Student: The target is a JAB domain-containing protein from Streptomyces.

Target sequence: MTPQPVTAVLLTAQAARVITTELRTADHTIETGGILLGHHIRDTVTVRHAGTPGPAAVRTPTYFLRDLAHAQALADEAFTTDASVWIGEWHTHPTGPPAPSARDTATYRRLLGDAELGFHSIVALILAYRGGRWTESAWTCHGQCVTPVELTNSLVDKPL

Starting minibinder: MKVSEKYVKLFREAMEEKLEKNGEYTEEKLEKAVEAFKKRYEEVGSVVEASNEIMQEFSGKGGAALIVLRYLQKLLQ

A model of the two together, with the target as the first chain:
Amino acid sequence: MTPQPVTAVLLTAQAARVITTELRTADHTIETGGILLGHHIRDTVTVRHAGTPGPAAVRTPTYFLRDLAHAQALADEAFTTDASVWIGEWHTHPTGPPAPSARDTATYRRLLGDAELGFHSIVALILAYRGGRWTESAWTCHGQCVTPVELTNSLVDKPL
Amino acid sequence: MKVSEKYVKLFREAMEEKLEKNGEYTEEKLEKAVEAFKKRYEEVGSVVEASNEIMQEFSGKGGAALIVLRYLQKLLQ
């Protein structure tokens, strides 16, 4: 059964804590991020687990390459724990806007354009650093469209 | 439709790595897993779905994220 278009993204407190901990401890002048794992049920994507970069990640002010072994270990554990699957990714923009870059968009479109993979949509959570503060935005990518989506969660109650 | 050889190769590499890490590797078990993955793909039409199910069945752990991440990194390089 094909899931409905995404209209809301929900971060669990657990996933939000991983992200906010990484934001607090990371060098805000270079990119950081990780994978997002969870479920797409009806029109809602629930992010149950969030990853961090891992020790072998490549991180620059404008580029972020994930540590594959680190990400795979999280994905294996998440699937075993609650059947969570890869639903997207999060990363920071040290100087860019809280929106996917052209490179981000091209990557998402390549994943969605590969019919064999079987993705219906991809969630991107972008955190931009501006004026000493992080601004968060959630996006859903489907077909050729990259669209902002409402982020409902515990981050509202937990200042960065 | 049959799954393309690139995904068969990616699945084989990922599955072998899981089996070796768990101390469960045999050539017979790997080839059974690869054939099961091909068959499951024909049923569901999704590399992600088929790989998660078969990796869970043969190693007790999901693994579709590995295939996606390896594909992504190849595209980015």

Tutor: Every structure and outcome here is a computer prediction, and none has been confirmed by experiment.

Student: What happens with the binder replacements K6D and G45P?

Tutor: The predicted effect is neutral, so the starting design remains the current lead. Asp6 gives up the lysine's salt bridge to target Asp114, while Pro45, like the glycine, only grazes target Ala115 and Glu116. That salt bridge may be dispensable, although the two replacements could be offsetting each other.

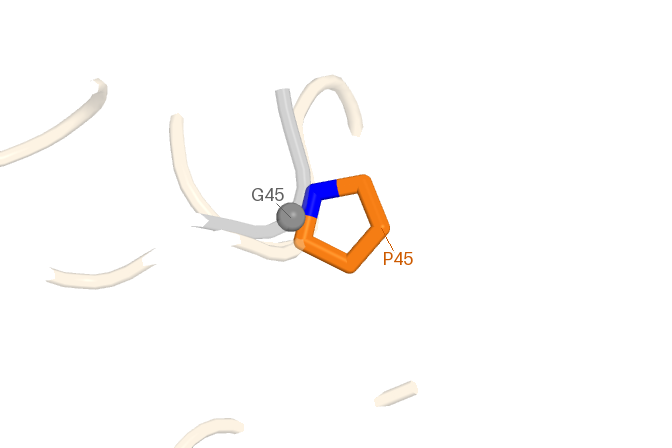
G45P is shown with no target residue near enough to draw; close-ups color the old side chain gray, the new one orange and target residues blue. The close-ups each come from a single predicted structure, whose polar contacts are dashed; the text follows the consensus of the predictions, so the two can differ.

Student: What about S46L with K61H?

Tutor: This design ranks far worse and is dropped. In the current lead, binder Ser46 hydrogen-bonds to the backbone of target Leu117, and binder Lys61 rests against target Asp76. Leucine has no hydroxyl to make the serine's bond, but the variant cannot be placed reliably on the target, so its contacts and the cause remain unknown.

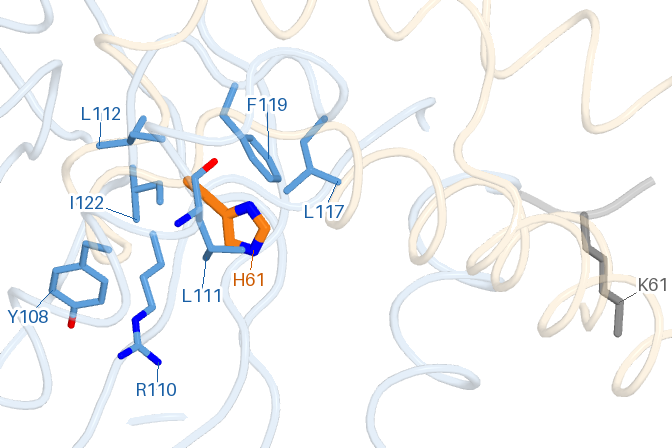
K61H is shown with the variant laid onto the earlier pose, with target residues including Arg110, Leu111, Leu117 and Phe119.

Student: How does Q56N fare?

Tutor: It ranks about the same and is not kept. The shorter asparagine in the binder's third helix still leans on target Phe79, so either amide seems to serve, even though binder Leu69 loses contact with target Ile35.

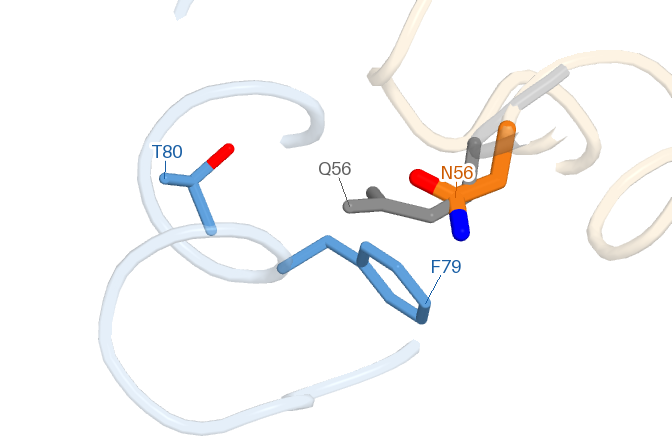
Q56N is shown with target Phe79 and Thr80.

Student: And K18H, in the first helix?

Tutor: Predicted binding is essentially unchanged, and the current lead stays. Lysine's salt bridge to target Asp76 becomes a hydrogen bond from histidine, suggesting that a polar partner is enough here without a full positive charge.

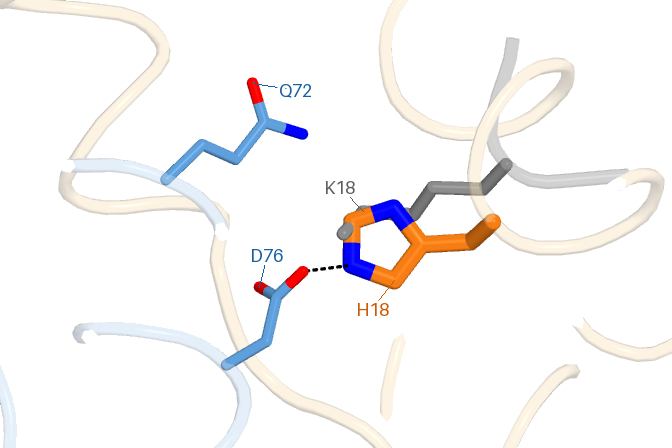
K18H is shown with target Gln72 and Asp76.

Student: What does G62P do?

Tutor: It is predicted to boost binding, and this design becomes the current lead. The glycine, in the loop before the binder's fourth helix, only brushes the target, whereas proline packs against target Phe79. Its ring offers nonpolar surface and may also stiffen the loop. Other contacts shift too: binder Lys61 gains a hydrogen bond to target Thr80, while binder Ser46 loses its bond to target Leu117.

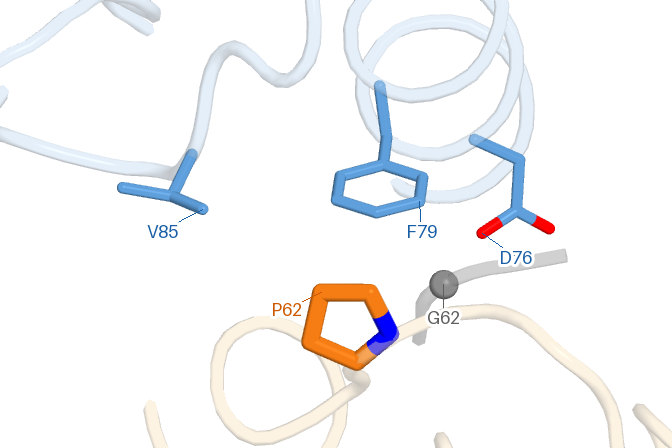
G62P is shown with target Asp76, Phe79 and Val85.

Student: With Pro62 in place, what about V47I and Y71H?

Tutor: The predicted effect is negative, so neither is kept. Ile47 preserves the valine's packing and backbone hydrogen bonds with target Glu116 and Leu117. In the fourth helix, Tyr71 packs on target Leu111 and hydrogen-bonds to target Asp114, but the shorter histidine hardly reaches either. That makes Y71H the likelier cause, though the pair cannot be separated.

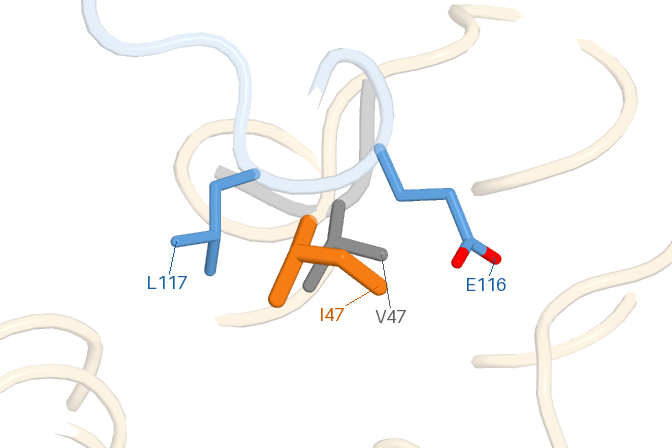
V47I is shown with target Glu116 and Leu117.

Student: How do S4T and Q73Y compare with the current lead?

Tutor: They rank worse and are set aside. Near the binder's N-terminus, Thr4 keeps the serine's hydrogen bonds to target Glu116 and adds packing. In the fourth helix, Gln73 lies against target Leu65 and Leu68, while tyrosine retains only Leu65. A rigid ring may fit there less well, but that is an inference from a double replacement.

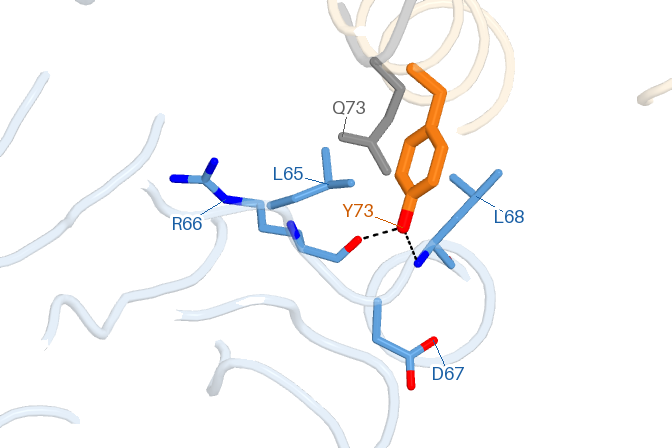
Q73Y is shown with target Leu65, Arg66, Asp67 and Leu68.

Student: What comes of V48Y with L72A?

Tutor: Together they are predicted to boost binding, and both enter the current lead. Tyr48, in the third helix, keeps the backbone hydrogen bond to target Leu117 and the packing on target Phe119, but loses the valine's packing on Leu117. Ala72 touches target Leu111, where the leucine touched target Thr107. Binder Ser46 also regains its bond to target Leu117. Enlarging one side chain while trimming another may let the helices settle better, though neither earns the credit alone.

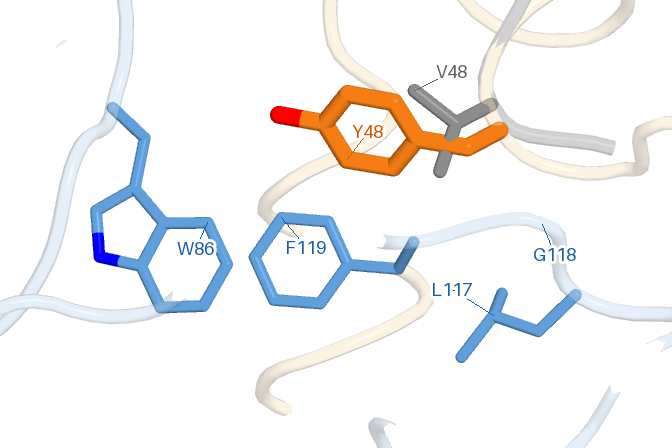
V48Y is shown with target Trp86, Leu117, Gly118 and Phe119.

Student: And if G60K and L66T are added?

Tutor: That design ranks better and takes over as the current lead. Binder Leu66 packs on target Leu68 and Gln72; threonine gives up Leu68 but hydrogen-bonds to Gln72, a plausible match of hydroxyl to amide. Lys60, replacing a loop glycine that grazes target Phe79, makes no lasting contact, so any contribution is probably indirect. Binder Ala64 now packs on target Phe79, and binder Tyr71 gains a hydrogen bond to target Asp114.

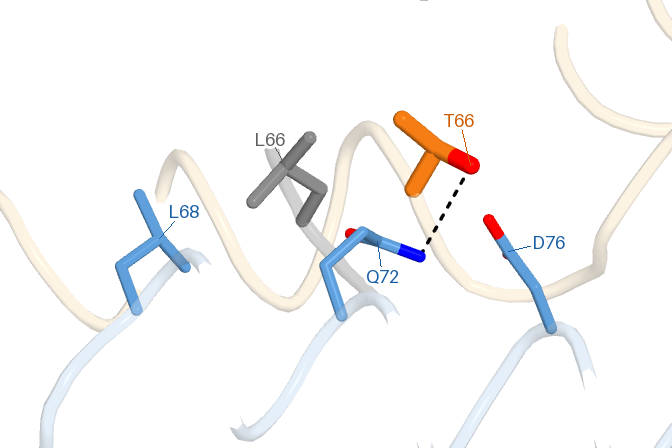
L66T is shown with target Leu68, Gln72 and Asp76.

Student: What is the result of S4K with L69D?

Tutor: The pair is predicted to diminish binding and is discarded. Lys4 trades the serine's hydrogen bonds for a salt bridge with target Glu116. Asp69 forms another with target Arg66 and still touches target Trp86, but loses the leucine's packing on target Ile35 and Gln72. Binder Lys6, Tyr7 and Tyr71 also lose contacts with target Asp114. The new salt bridges apparently fail to compensate, perhaps because putting a charge in a largely nonpolar site is costly.

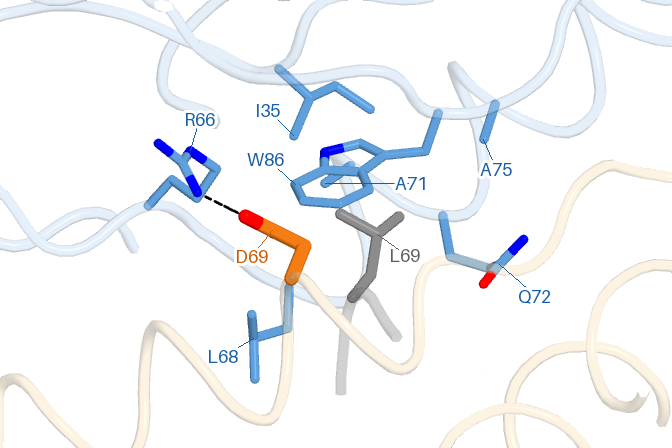
L69D is shown with target residues including Ile35, Arg66, Gln72 and Trp86.

Student: How about Y48F and A64I?

Tutor: This design ranks worse, so the current lead holds. Phe48 makes the tyrosine's contacts with target Leu117 and Phe119. Ile64 still packs on target Phe79 and Val85 and adds a backbone hydrogen bond to target Gln72. These local contacts don't explain the decline. Elsewhere, the binder's fourth helix loses contacts with target Ile35, Trp86 and Asp114, hinting at a shift in its seating.

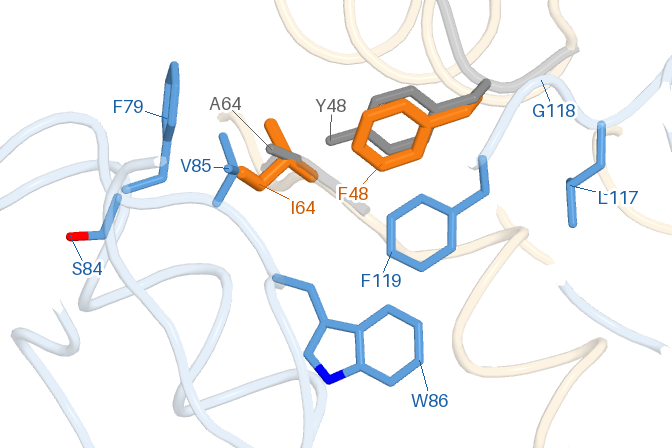
A64I and Y48F are shown with target residues including Phe79, Val85, Leu117 and Phe119.

Student: What happens with Y48I and Y71F?

Tutor: The predicted effect is strongly negative, and neither is carried forward. Ile48 keeps the tyrosine's contacts and adds packing on target Leu117. Phe71 stays against target Leu111 but loses Leu117 and, lacking a hydroxyl, the hydrogen bond to target Asp114. As with the earlier histidine, this suggests the position needs both tyrosine's reach and its polar tip, though Ile48 may share the blame.

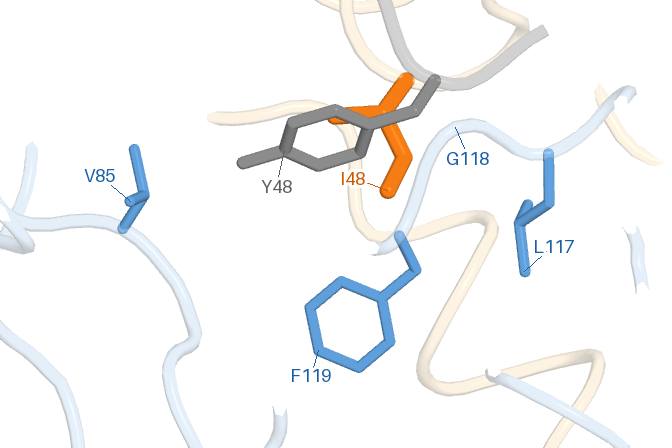
Y48I is shown with target Val85, Leu117, Gly118 and Phe119.

Student: And V47L with Q73M?

Tutor: They rank far worse and are left out. Leu47 still packs on target Glu116 and Leu117, but the backbone hydrogen bonds from binder positions 47 and 48 disappear, as does the bond from Ser46. Met73 packs on target Arg66, Leu68 and Ala71, losing the glutamine's contact with Leu65 and its hydrogen bond to the Arg66 backbone. Nonpolar contact seems a poor substitute for these bonds.

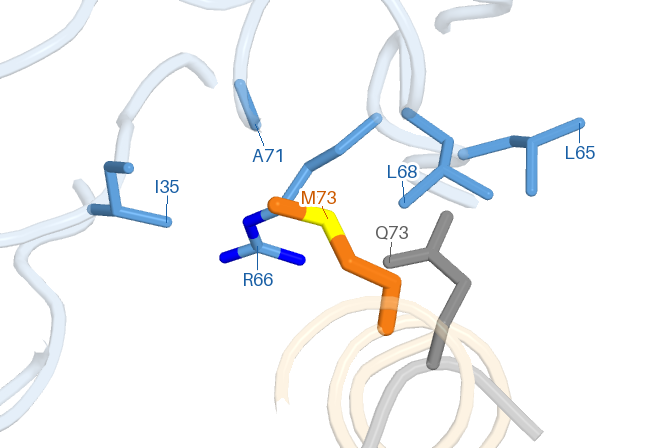
Q73M is shown with target Ile35, Leu65, Arg66, Leu68 and Ala71.

Student: What do L69W and Q73R do?

Tutor: They are predicted to diminish binding sharply, so the current lead is unchanged. Trp69 keeps the leucine's partners on the target and adds Ala71. Arg73 retains only target Leu68, losing Leu65 and the bond to Arg66, and binder Leu76 loses its hold on target Tyr63 and Leu65. Two larger side chains a turn apart may push this end of the helix away.

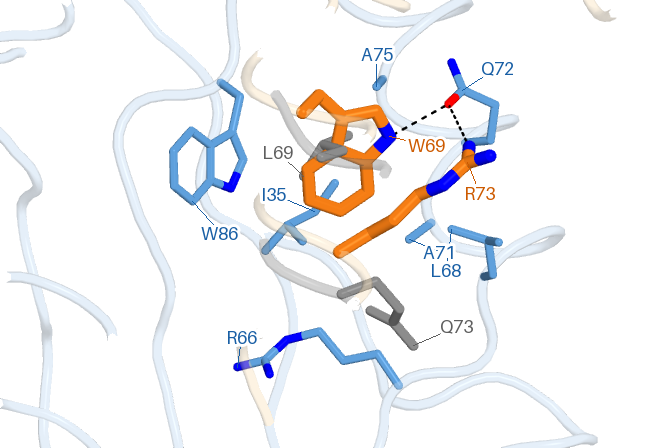
L69W and Q73R are shown with target residues including Ile35, Arg66, Leu68 and Trp86.

Student: How does Y48I fare alongside V68F?

Tutor: The design ranks far worse and is not adopted. Both new side chains keep the old contacts and add packing on target Leu117. However, binder Ala72 leaves target Trp86, and binder Leu76 leaves target Tyr63 and Leu65. Phe68 may be too bulky for the valine's place against target Trp86 and Phe119, but Ile48 appears in another steep decline, so it is also suspect.

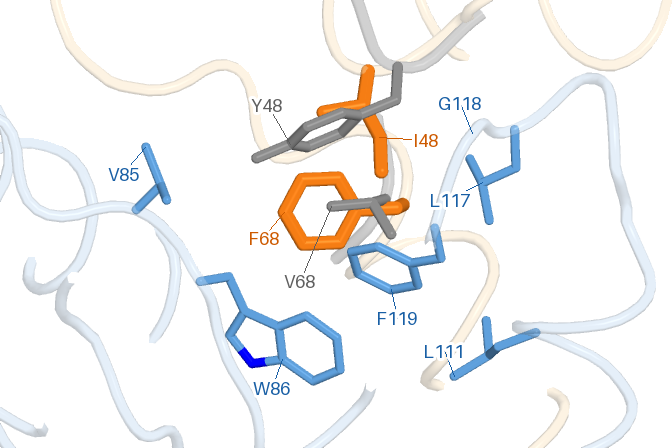
Y48I and V68F are shown with target residues including Trp86, Leu111, Leu117 and Phe119.

Student: What about S4F alone?

Tutor: Its predicted effect is strongly negative, and the serine stays. Phenylalanine packs on target Glu116 but makes neither the side-chain nor the backbone hydrogen bond, and some distant contacts lapse too. A small polar residue appears to suit this acidic partner much better than a bulky ring.

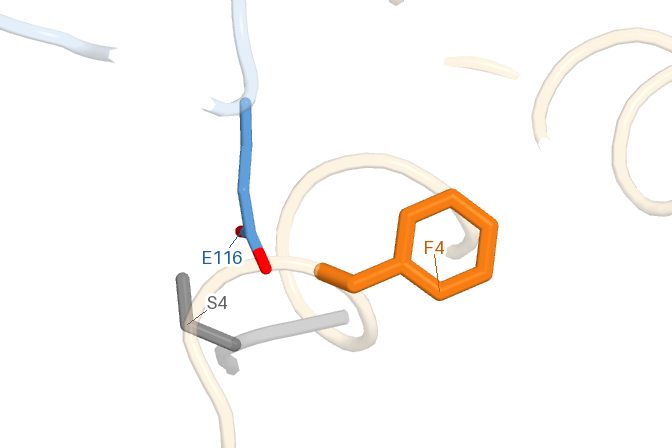
S4F is shown with target Glu116.

Student: Which design is best overall?

Tutor: The one carrying V48Y, G60K, G62P, L66T and L72A. It ranks far better than the start, and its interface is predicted with confidence.

Final sequence: MKVSEKYVKLFREAMEEKLEKNGEYTEEKLEKAVEAFKKRYEEVGSVYEASNEIMQEFSKKPGAATIVLRYAQKLLQ

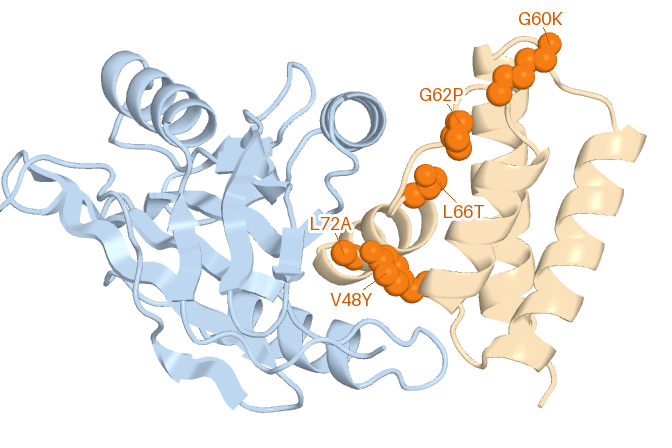
The final complex shows the target in pale blue, the binder in pale orange and the side chains that differ from the start as orange spheres.

Student: What does this target want from a binder?

Tutor: The predictions favor a close grip on the target loop from Asp114 to Phe119. On the binder, that means a small hydrogen-bonding Ser4, Tyr7 and Tyr71 reaching target Asp114, and Ser46, Val47 and Tyr48 bonding to the loop's backbone.

They also favor modest nonpolar side chains, binder Val68, Leu69 and Ala72, around target Trp86, with Leu76 against target Leu65. Polar binder residues Thr66 and Gln73 suit target Gln72 and the Arg66 backbone. Proline is preferred to glycine at binder position 62, while positions 18 and 56 tolerate the polar alternatives tried.

The predictions argue against a bulky ring at binder position 4. Less certainly, since these replacements come in pairs, they disfavor charge at 69, large rings at 68 or 69, isoleucine at 48, and giving up Tyr71 or Gln73, even when new contacts appear in exchange.